# Editing a minibinder against a DUF4440 domain-containing protein

The target was a DUF4440 domain-containing protein from Mariprofundus erugo.

Target sequence: MRCFNRLVRLLAASLILASLLNSCGDHDKSDINTILDARDRAVSEHDILAYHELLAPGYQDRGETEAALVIRINKLFEQFDEITMTSDNRIIRLQDENHALCEQNYRLRVRADKSWREMYQREQISLTRTPAGWRISGGL

Starting binder: MKITLSELREELREIREEVEEELEEIEDLENLQTIRFIFYNEEGEVDYAVEVYKNTPKGQEQARKLMELMNSLVEEDE

Predicted structure:
Amino acid sequence: MRCFNRLVRLLAASLILASLLNSCGDHDKSDINTILDARDRAVSEHDILAYHELLAPGYQDRGETEAALVIRINKLFEQFDEITMTSDNRIIRLQDENHALCEQNYRLRVRADKSWREMYQREQISLTRTPAGWRISGGL
Amino acid sequence: MKITLSELREELREIREEVEEELEEIEDLENLQTIRFIFYNEEGEVDYAVEVYKNTPKGQEQARKLMELMNSLVEEDE
């Protein structure tokens, strides 16, 4: 009798703790999904200001700074009349309270004349929690 | 840049051929990362598809060339 009640309490406490941990991770992953979906929209809408707002302060990737990235992306927006960006096969890994990695495939479809063209690849995106929320810190 | 459809297809064929030659020389196939490019005809059907290896210096150069072709204006050549 007493052993059973202690087991039930221990199992209940473990389930509650696991539930709380999953809930915290689910919220962070949901926020990161929102940021990554907003990136797809910003590119598809040619919205360089919305794109820039998704970047963490101090963004850098292999020597490319935030400013250089924004210039490069704006050149993409200028090159094509229509752009569609979509993502799939997204995997989000929380590395710690303030850092995450996303692996995903992305498809970029563009049109500069009468015909569509497409690029498809897998990418790794770094994200960092900032005072404003999760933001992209590398990998673009 | 302006190029005819025949010229575009020839450029794509040459890049694919270079990729096939590069693959024969690669010993670590498990770490290959690719970028797939697809060029559609005016009917929306796949006209040409090319995959290049983004994790090699040669593949990065090929990807840059393919990005330039994606930005090309295609003229009728017949």

All structures and binding outcomes here were computed by a prediction model, and none was measured in an experiment.

## Variant 1: F39E and Y40L

Both edits fell in the binder's first strand. Phe39 only grazed the target's Trp116 and Arg117, while Tyr40 paired backbones with Trp116, packed against it and hydrogen-bonded to the target's Glu118.

With these edits in place, the binder was predicted to fall far short of the incumbent, which was still the starting design. The model could not place it reliably on the target. Losing two neighboring rings may have undermined both the interface and the fold.

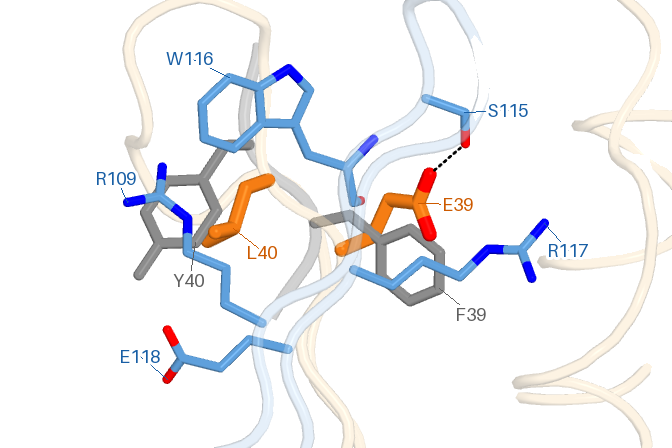
Y40L and F39E near the target's Trp116, Arg117 and Glu118, with old side chains in gray, new ones in orange and target residues in blue. Throughout, dashed lines are the polar contacts of just the one model drawn; a bond that most other predictions lack is treated as absent in the text.

## Variant 2: F37G and F39H

In the same strand, the binder's Phe37 rested on the target's Met119, and Phe39 sat at the fringe of Trp116 and Arg117.

Against the incumbent, this pair was predicted to make a poorer binder. His39 gained a hydrogen bond to the target's Ser115 and packed on Arg117, but Gly37 hardly reached Met119, and the binder's Arg36 stopped packing on the target's Tyr120. Glycine seemed the likelier culprit, since it offers no side chain and tends to destabilize strands.

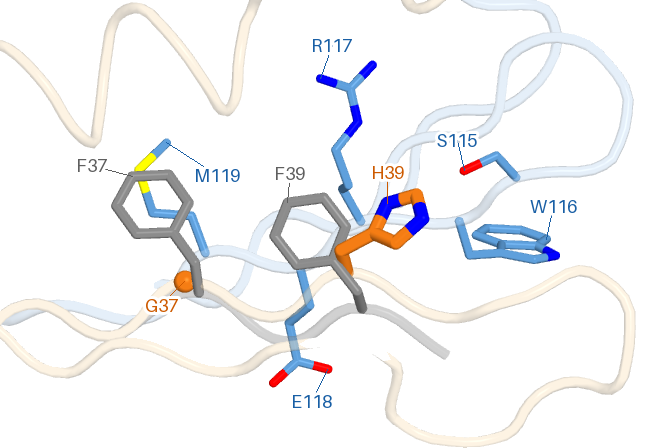
F39H and F37G beside the target's Ser115, Arg117 and Met119.

## Variant 3: I38E, M67F and L69Y

The binder's Ile38 paired backbones with the target's Glu118 and packed against it. In the binder's second helix, Met67 touched the target's Met119, and the Leu69 backbone hydrogen-bonded to the target's Arg117.

Incorporating the three edits sharply reduced predicted affinity, and no trustworthy pose emerged. Glu38 could have been repelled by Glu118, or the new rings could have crowded the helix.

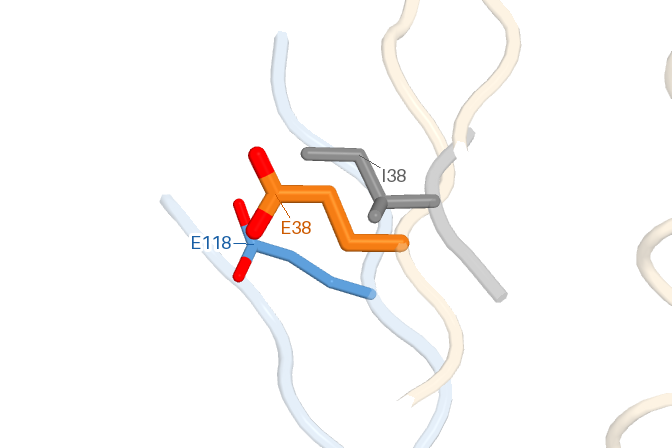
I38E near the target's Glu118, with the variant laid onto the earlier design's pose.

## Variant 4: Q62N and V74I

Gln62, in the binder's second helix, had no stable contact with the target. Val74, in the loop after that helix, just brushed the target's Arg117.

With both edits in place, the binder was predicted to outbind the incumbent, and it took over that role. Asn62 still made no lasting contact and Ile74 still only brushed Arg117, so the contacts did not explain the gain.

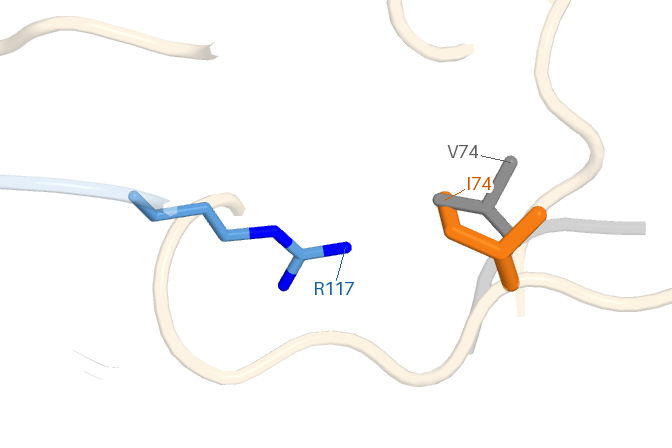
V74I near the target's Arg117, with the old binder laid onto the new pose.

## Variant 5: I38T

This edit replaced the binder's Ile38, which lay against the target's Glu118 and shared a backbone hydrogen bond with it.

Against the incumbent, I38T was predicted to give a better binder, and it was carried forward. Thr38 kept the backbone bond but gave up the packing. The binder's Lys54 gained a hydrogen bond to the backbone of the target's Arg122, and its Ser72 gained another to the target's Arg117, although its Met70 came off the target's Met119. Threonine is beta-branched like isoleucine, so it probably preserved the strand while offering a smaller, more polar neighbor to the glutamate.

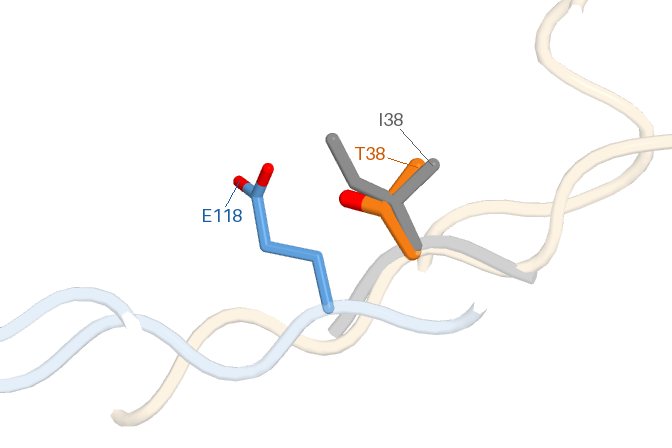
I38T beside the target's Glu118.

## Variant 6: I35T, Y40E and L73P

The binder's Ile35, in the first strand, packed on the target's Met119 and Gln121. Tyr40 paired with and leaned on the target's Trp116, and the binder's loop residue Leu73 skimmed the target's Ala112.

Incorporating these edits lowered predicted affinity. Thr35 kept its packing and added a hydrogen bond to Gln121. Glu40 stayed on Trp116, formed a salt bridge with the target's Arg109 and gained a backbone bond to Ser115. Pro73 lost touch with the target, however, and the binder's Lys54 and Ser72 each dropped a hydrogen bond. The new polar contacts apparently did not make up for the losses.

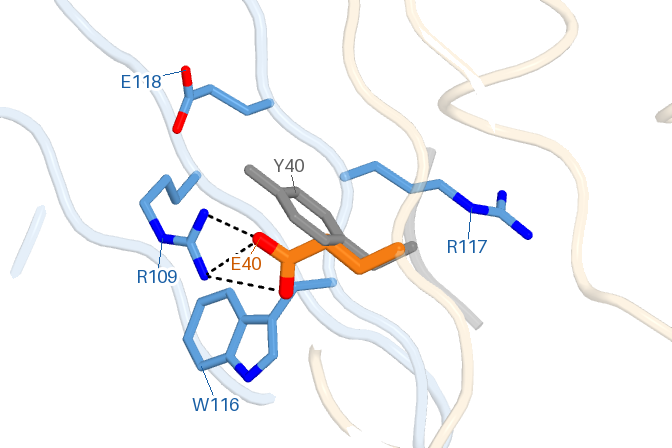
Y40E among the target's Arg109, Trp116, Arg117 and Glu118.

## Variant 7: Y40W and I74V

Here the binder's Tyr40, lying on the target's Trp116, was enlarged. Ile74, which lightly touched the target's Asp113 and Arg117, went back to valine.

With this pair in place, the binder was predicted to underperform the incumbent by a wide margin. Trp40 kept the backbone pairing and spread over Trp116, Arg117 and Glu118, while Val74 grazed only Arg117 and the binder's Ser72 lost a hydrogen bond to that arginine. The larger ring may have shifted the fit, but the reversal at position 74 could also have been responsible.

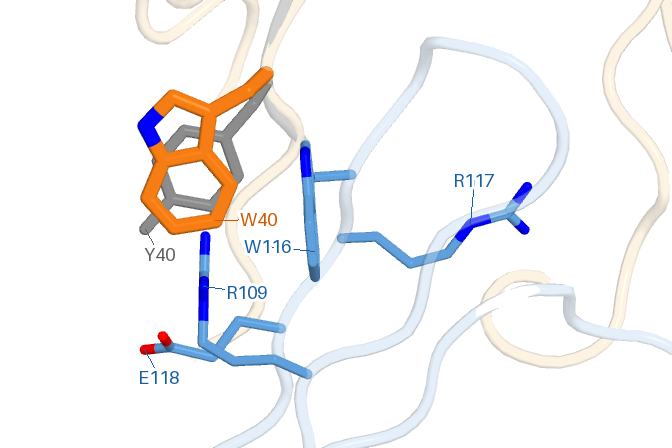
Y40W with the target's Trp116, Arg117 and Glu118.

## Variant 8: Y40E

This time the glutamate was tested alone, replacing the binder's Tyr40 and its packing against the target's Trp116.

Against the incumbent, Y40E was predicted to leave the binder weaker. Glu40 held on to Trp116 and again formed the salt bridge with the target's Arg109. Neighboring contacts rearranged: the binder's Phe39 moved from the target's Arg117 to Ser115, and its Ser72 lost a hydrogen bond to Arg117. A salt bridge carries a cost in shedding water, and this one probably could not replace the fit of the tyrosine. This edit alone could have accounted for the decline in variant 6.

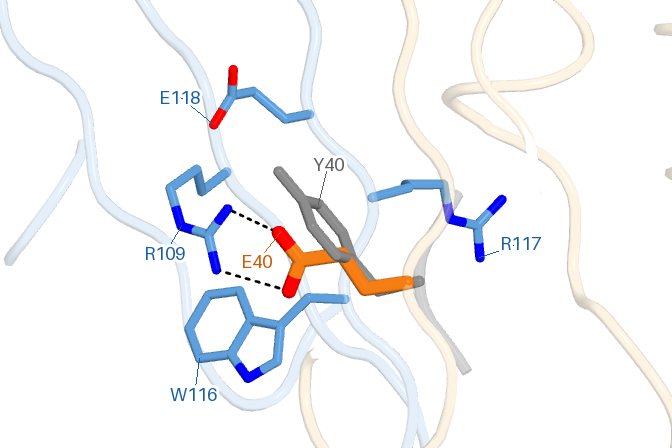
Y40E on its own, near the target's Arg109 and Trp116.

## Variant 9: I35K, F37W and E76W

The binder's Ile35 and Phe37 both packed on the target's Met119, with Ile35 also reaching Gln121. Glu76, in the binder's tail, had no regular partner on the target.

Incorporating this set cut predicted affinity heavily. Lys35 hydrogen-bonded to Gln121 but left Met119, Trp37 stayed on Met119, and Trp76 reached the target's Lys114 and Ser115. The binder's Lys54 lost its hydrogen bond to Gln121, and its Ser72 lost one to the target's Arg117. Charge and extra bulk may have suited the methionine's surroundings poorly.

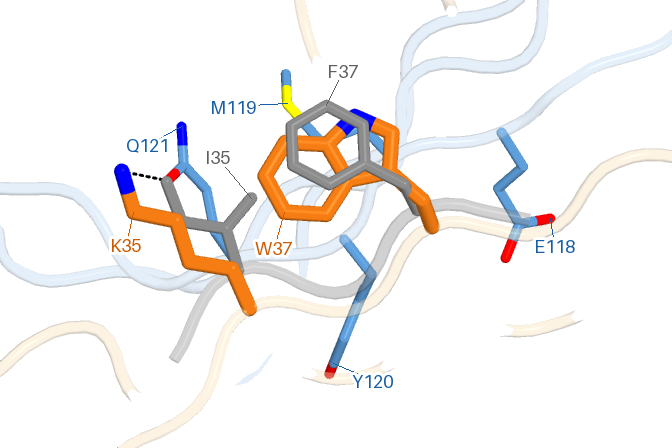
I35K and F37W near the target's Met119 and Gln121.

## Variant 10: I35T, N71P and S72L

The binder's Ile35 sat on the target's Met119 and Gln121. In the loop after the second helix, Asn71 touched the target's Gln79, and Ser72 bonded to the target's Arg117 through both backbone and side chain.

With these edits in place, the binder was predicted to outbind the incumbent and replaced it. Thr35 kept its packing and hydrogen-bonded to Gln121, which the binder's Lys54 stopped doing. Pro71 packed on both Gln79 and the target's Phe80, and Leu72 retained the backbone bond to Arg117. The binder's Met70 also reached Phe80, and its Tyr40 gained packing on Arg117 and a hydrogen bond to the target's Glu118, while its Glu42 and Met67 lost their packing.

Proline may have steadied the loop while presenting a nonpolar ring to Phe80. No single edit could take the credit, though, and I35T had also appeared in the weaker variant 6.

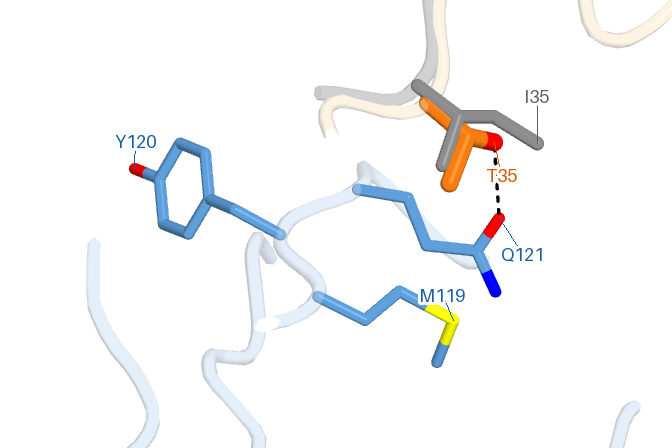
I35T beside the target's Met119, Tyr120 and Gln121.

## Variant 11: L72P

The binder's newly placed Leu72 contacted the target through a backbone hydrogen bond to Arg117.

Against the incumbent, L72P was predicted to make a far poorer binder. Pro72 lost that bond and packed on the target's Ala112, which the binder's Leu73 no longer did. The binder's Met70 also left the target's Phe80, and its Tyr40 left Arg117. Serine and leucine had both supported the backbone bond, so a second consecutive proline probably forced the loop into an unsuitable shape.

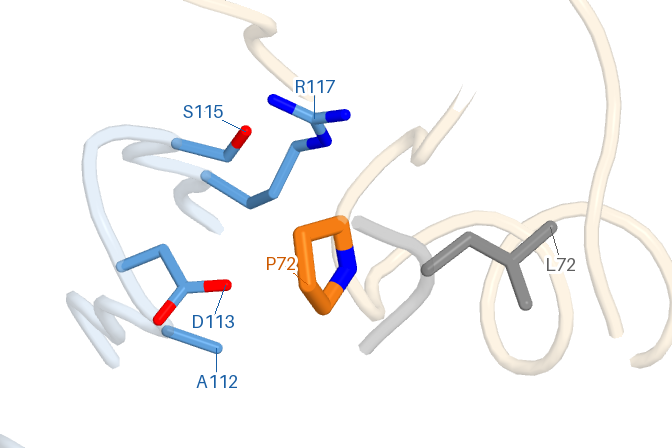
L72P near the target's Ala112, Asp113 and Arg117.

## Variant 12: R36H and N41D

Arg36, in the binder's first strand, paired backbones with the target's Tyr120. Asn41, in the loop following that strand, made no persistent target contact.

Incorporating both edits left predicted affinity about the same, so the incumbent stayed. His36 kept the pairing and packed on Tyr120, and Asp41 remained out of contact. The binder's Tyr40 lost its packing on the target's Arg117 and its hydrogen bond to Glu118, suggesting that neither was essential.

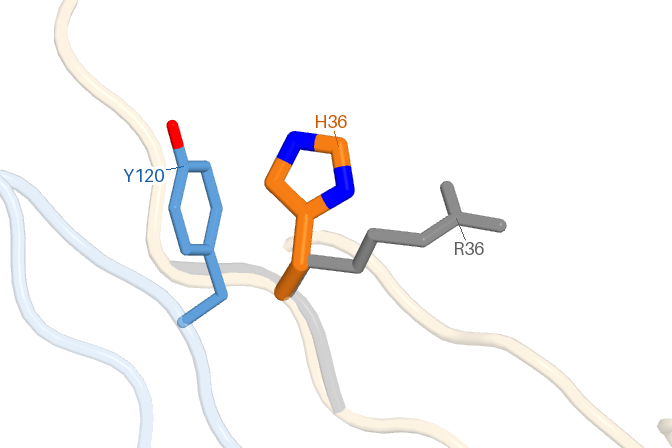
R36H beside the target's Tyr120.

## Variant 13: N41D

This variant changed only the binder's Asn41, the loop residue without a steady partner on the target.

With N41D in place, the binder was predicted to roughly match the incumbent, and the edit was not kept. Asp41 found no partner either. A similarly sized residue outside the interface presumably had little to disturb, despite its charge.

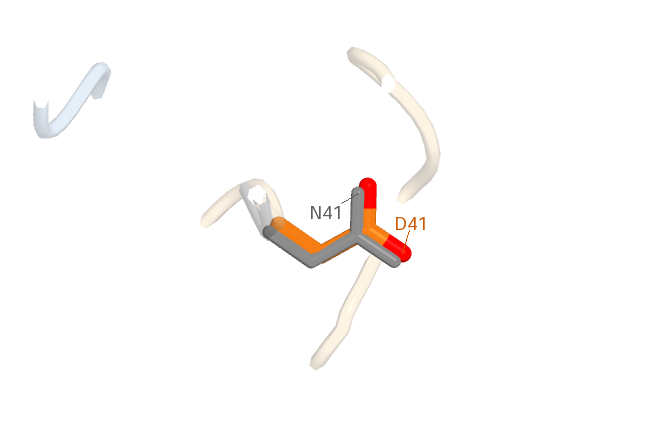
N41D, with no target residue close enough to be drawn.

## Variant 14: R36H

The other half of the pair replaced the binder's Arg36, whose link to the target's Tyr120 ran through the backbone.

Against the incumbent, R36H was predicted to leave binding essentially unchanged, and arginine stayed. His36 preserved the pairing, although the binder's Tyr40 again came off the target's Arg117. The backbone seemed to do the work at this position.

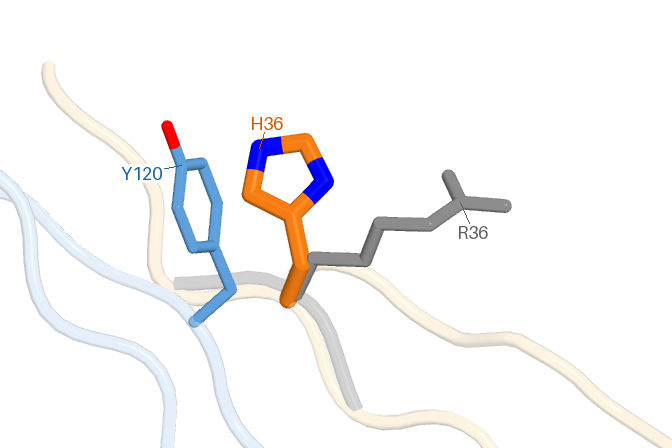
R36H on its own, next to the target's Tyr120.

## Variant 15: T34S, F37K and L73G

The binder's Thr34, in the first strand, made only glancing contact with the target's Tyr120 and Gln121. Phe37 covered the target's Met119, and the binder's Leu73 packed on the target's Ala112.

Incorporating these edits greatly reduced predicted affinity, and the model settled on no dependable pose. Removing two hydrophobic contacts at once was a plausible cause, and glycine may also have loosened the loop.

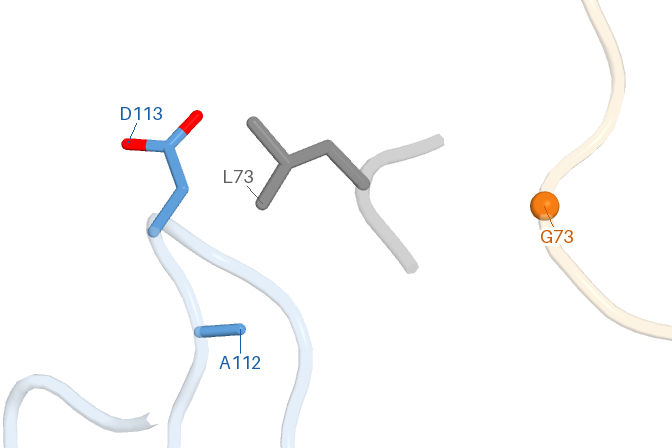
L73G near the target's Ala112 and Asp113, with the variant laid onto the earlier design's pose.

## Variant 16: F37L, F39Y and Y40R

The binder's Phe37 packed on the target's Met119, and its Phe39 on the target's Arg117. Tyr40 paired with the target's Trp116, packed on Trp116 and Arg117, and hydrogen-bonded to Glu118.

With these edits in place, the binder was predicted to trail the incumbent badly. Leu37 and Tyr39 kept their partners, but Arg40 retained only the backbone pairing. The binder's Met70 and Pro71 both left the target's Phe80, and Pro71 also left Gln79. The contacts pointed to Y40R, perhaps aggravated by the target's nearby arginines, though it was never tested alone.

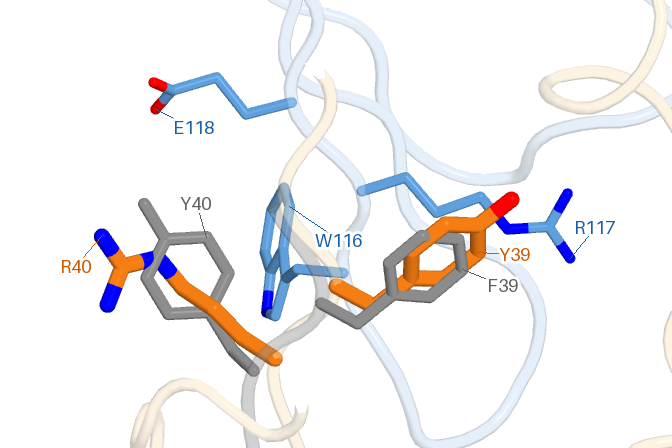
Y40R and F39Y beside the target's Trp116, Arg117 and Glu118.

## The best design

Variant 10 finished as the best design, carrying I35T, I38T, Q62N, N71P, S72L and V74I. It was predicted to bind far better than the starting design, with a confidently modelled interface.

Final binder: MKITLSELREELREIREEVEEELEEIEDLENLQTTRFTFYNEEGEVDYAVEVYKNTPKGQENARKLMELMPLLIEEDE

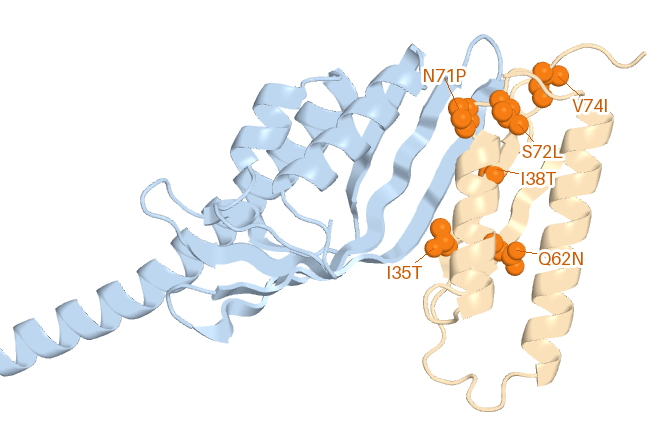
The whole final complex, with the target in pale blue, the binder in pale orange and the side chains that differ from the start as orange spheres.

## What this target wants from a binder

The predictions favored a binder strand running along the target's own, with binder positions 36, 38 and 40 pairing backbones with the target's Tyr120, Glu118 and Trp116. Position 36 accepted arginine or histidine, and position 38 preferred small, polar threonine to isoleucine. Position 40 did best with tyrosine: every variant that replaced it fared worse, although only glutamate was tested alone.

Between these positions, the predictions favored keeping the binder's Phe37 on the target's Met119 and its Phe39 on Arg117, on evidence from combined edits only. At the end of the strand, the best design had Thr35 bonded to the target's Gln121, with the binder's Lys54 reaching the backbone of the target's Arg122.

The second contact area was largely nonpolar on the binder's side, with Met70 and Pro71 on the target's Phe80 and Leu73 on its Ala112. Position 72 needed a residue that let its backbone bond to the target's Arg117. Asn62 and Ile74 helped as a pair for reasons the contacts did not reveal, while position 41 tolerated asparagine or aspartate.

The clearest things to avoid were proline at binder position 72 and glutamate at 40. Less directly, the predictions argued against stripping hydrophobic side chains from 37 and 73, or putting a charge at 35 or 38. New salt bridges and larger rings often added contacts without improving predicted binding.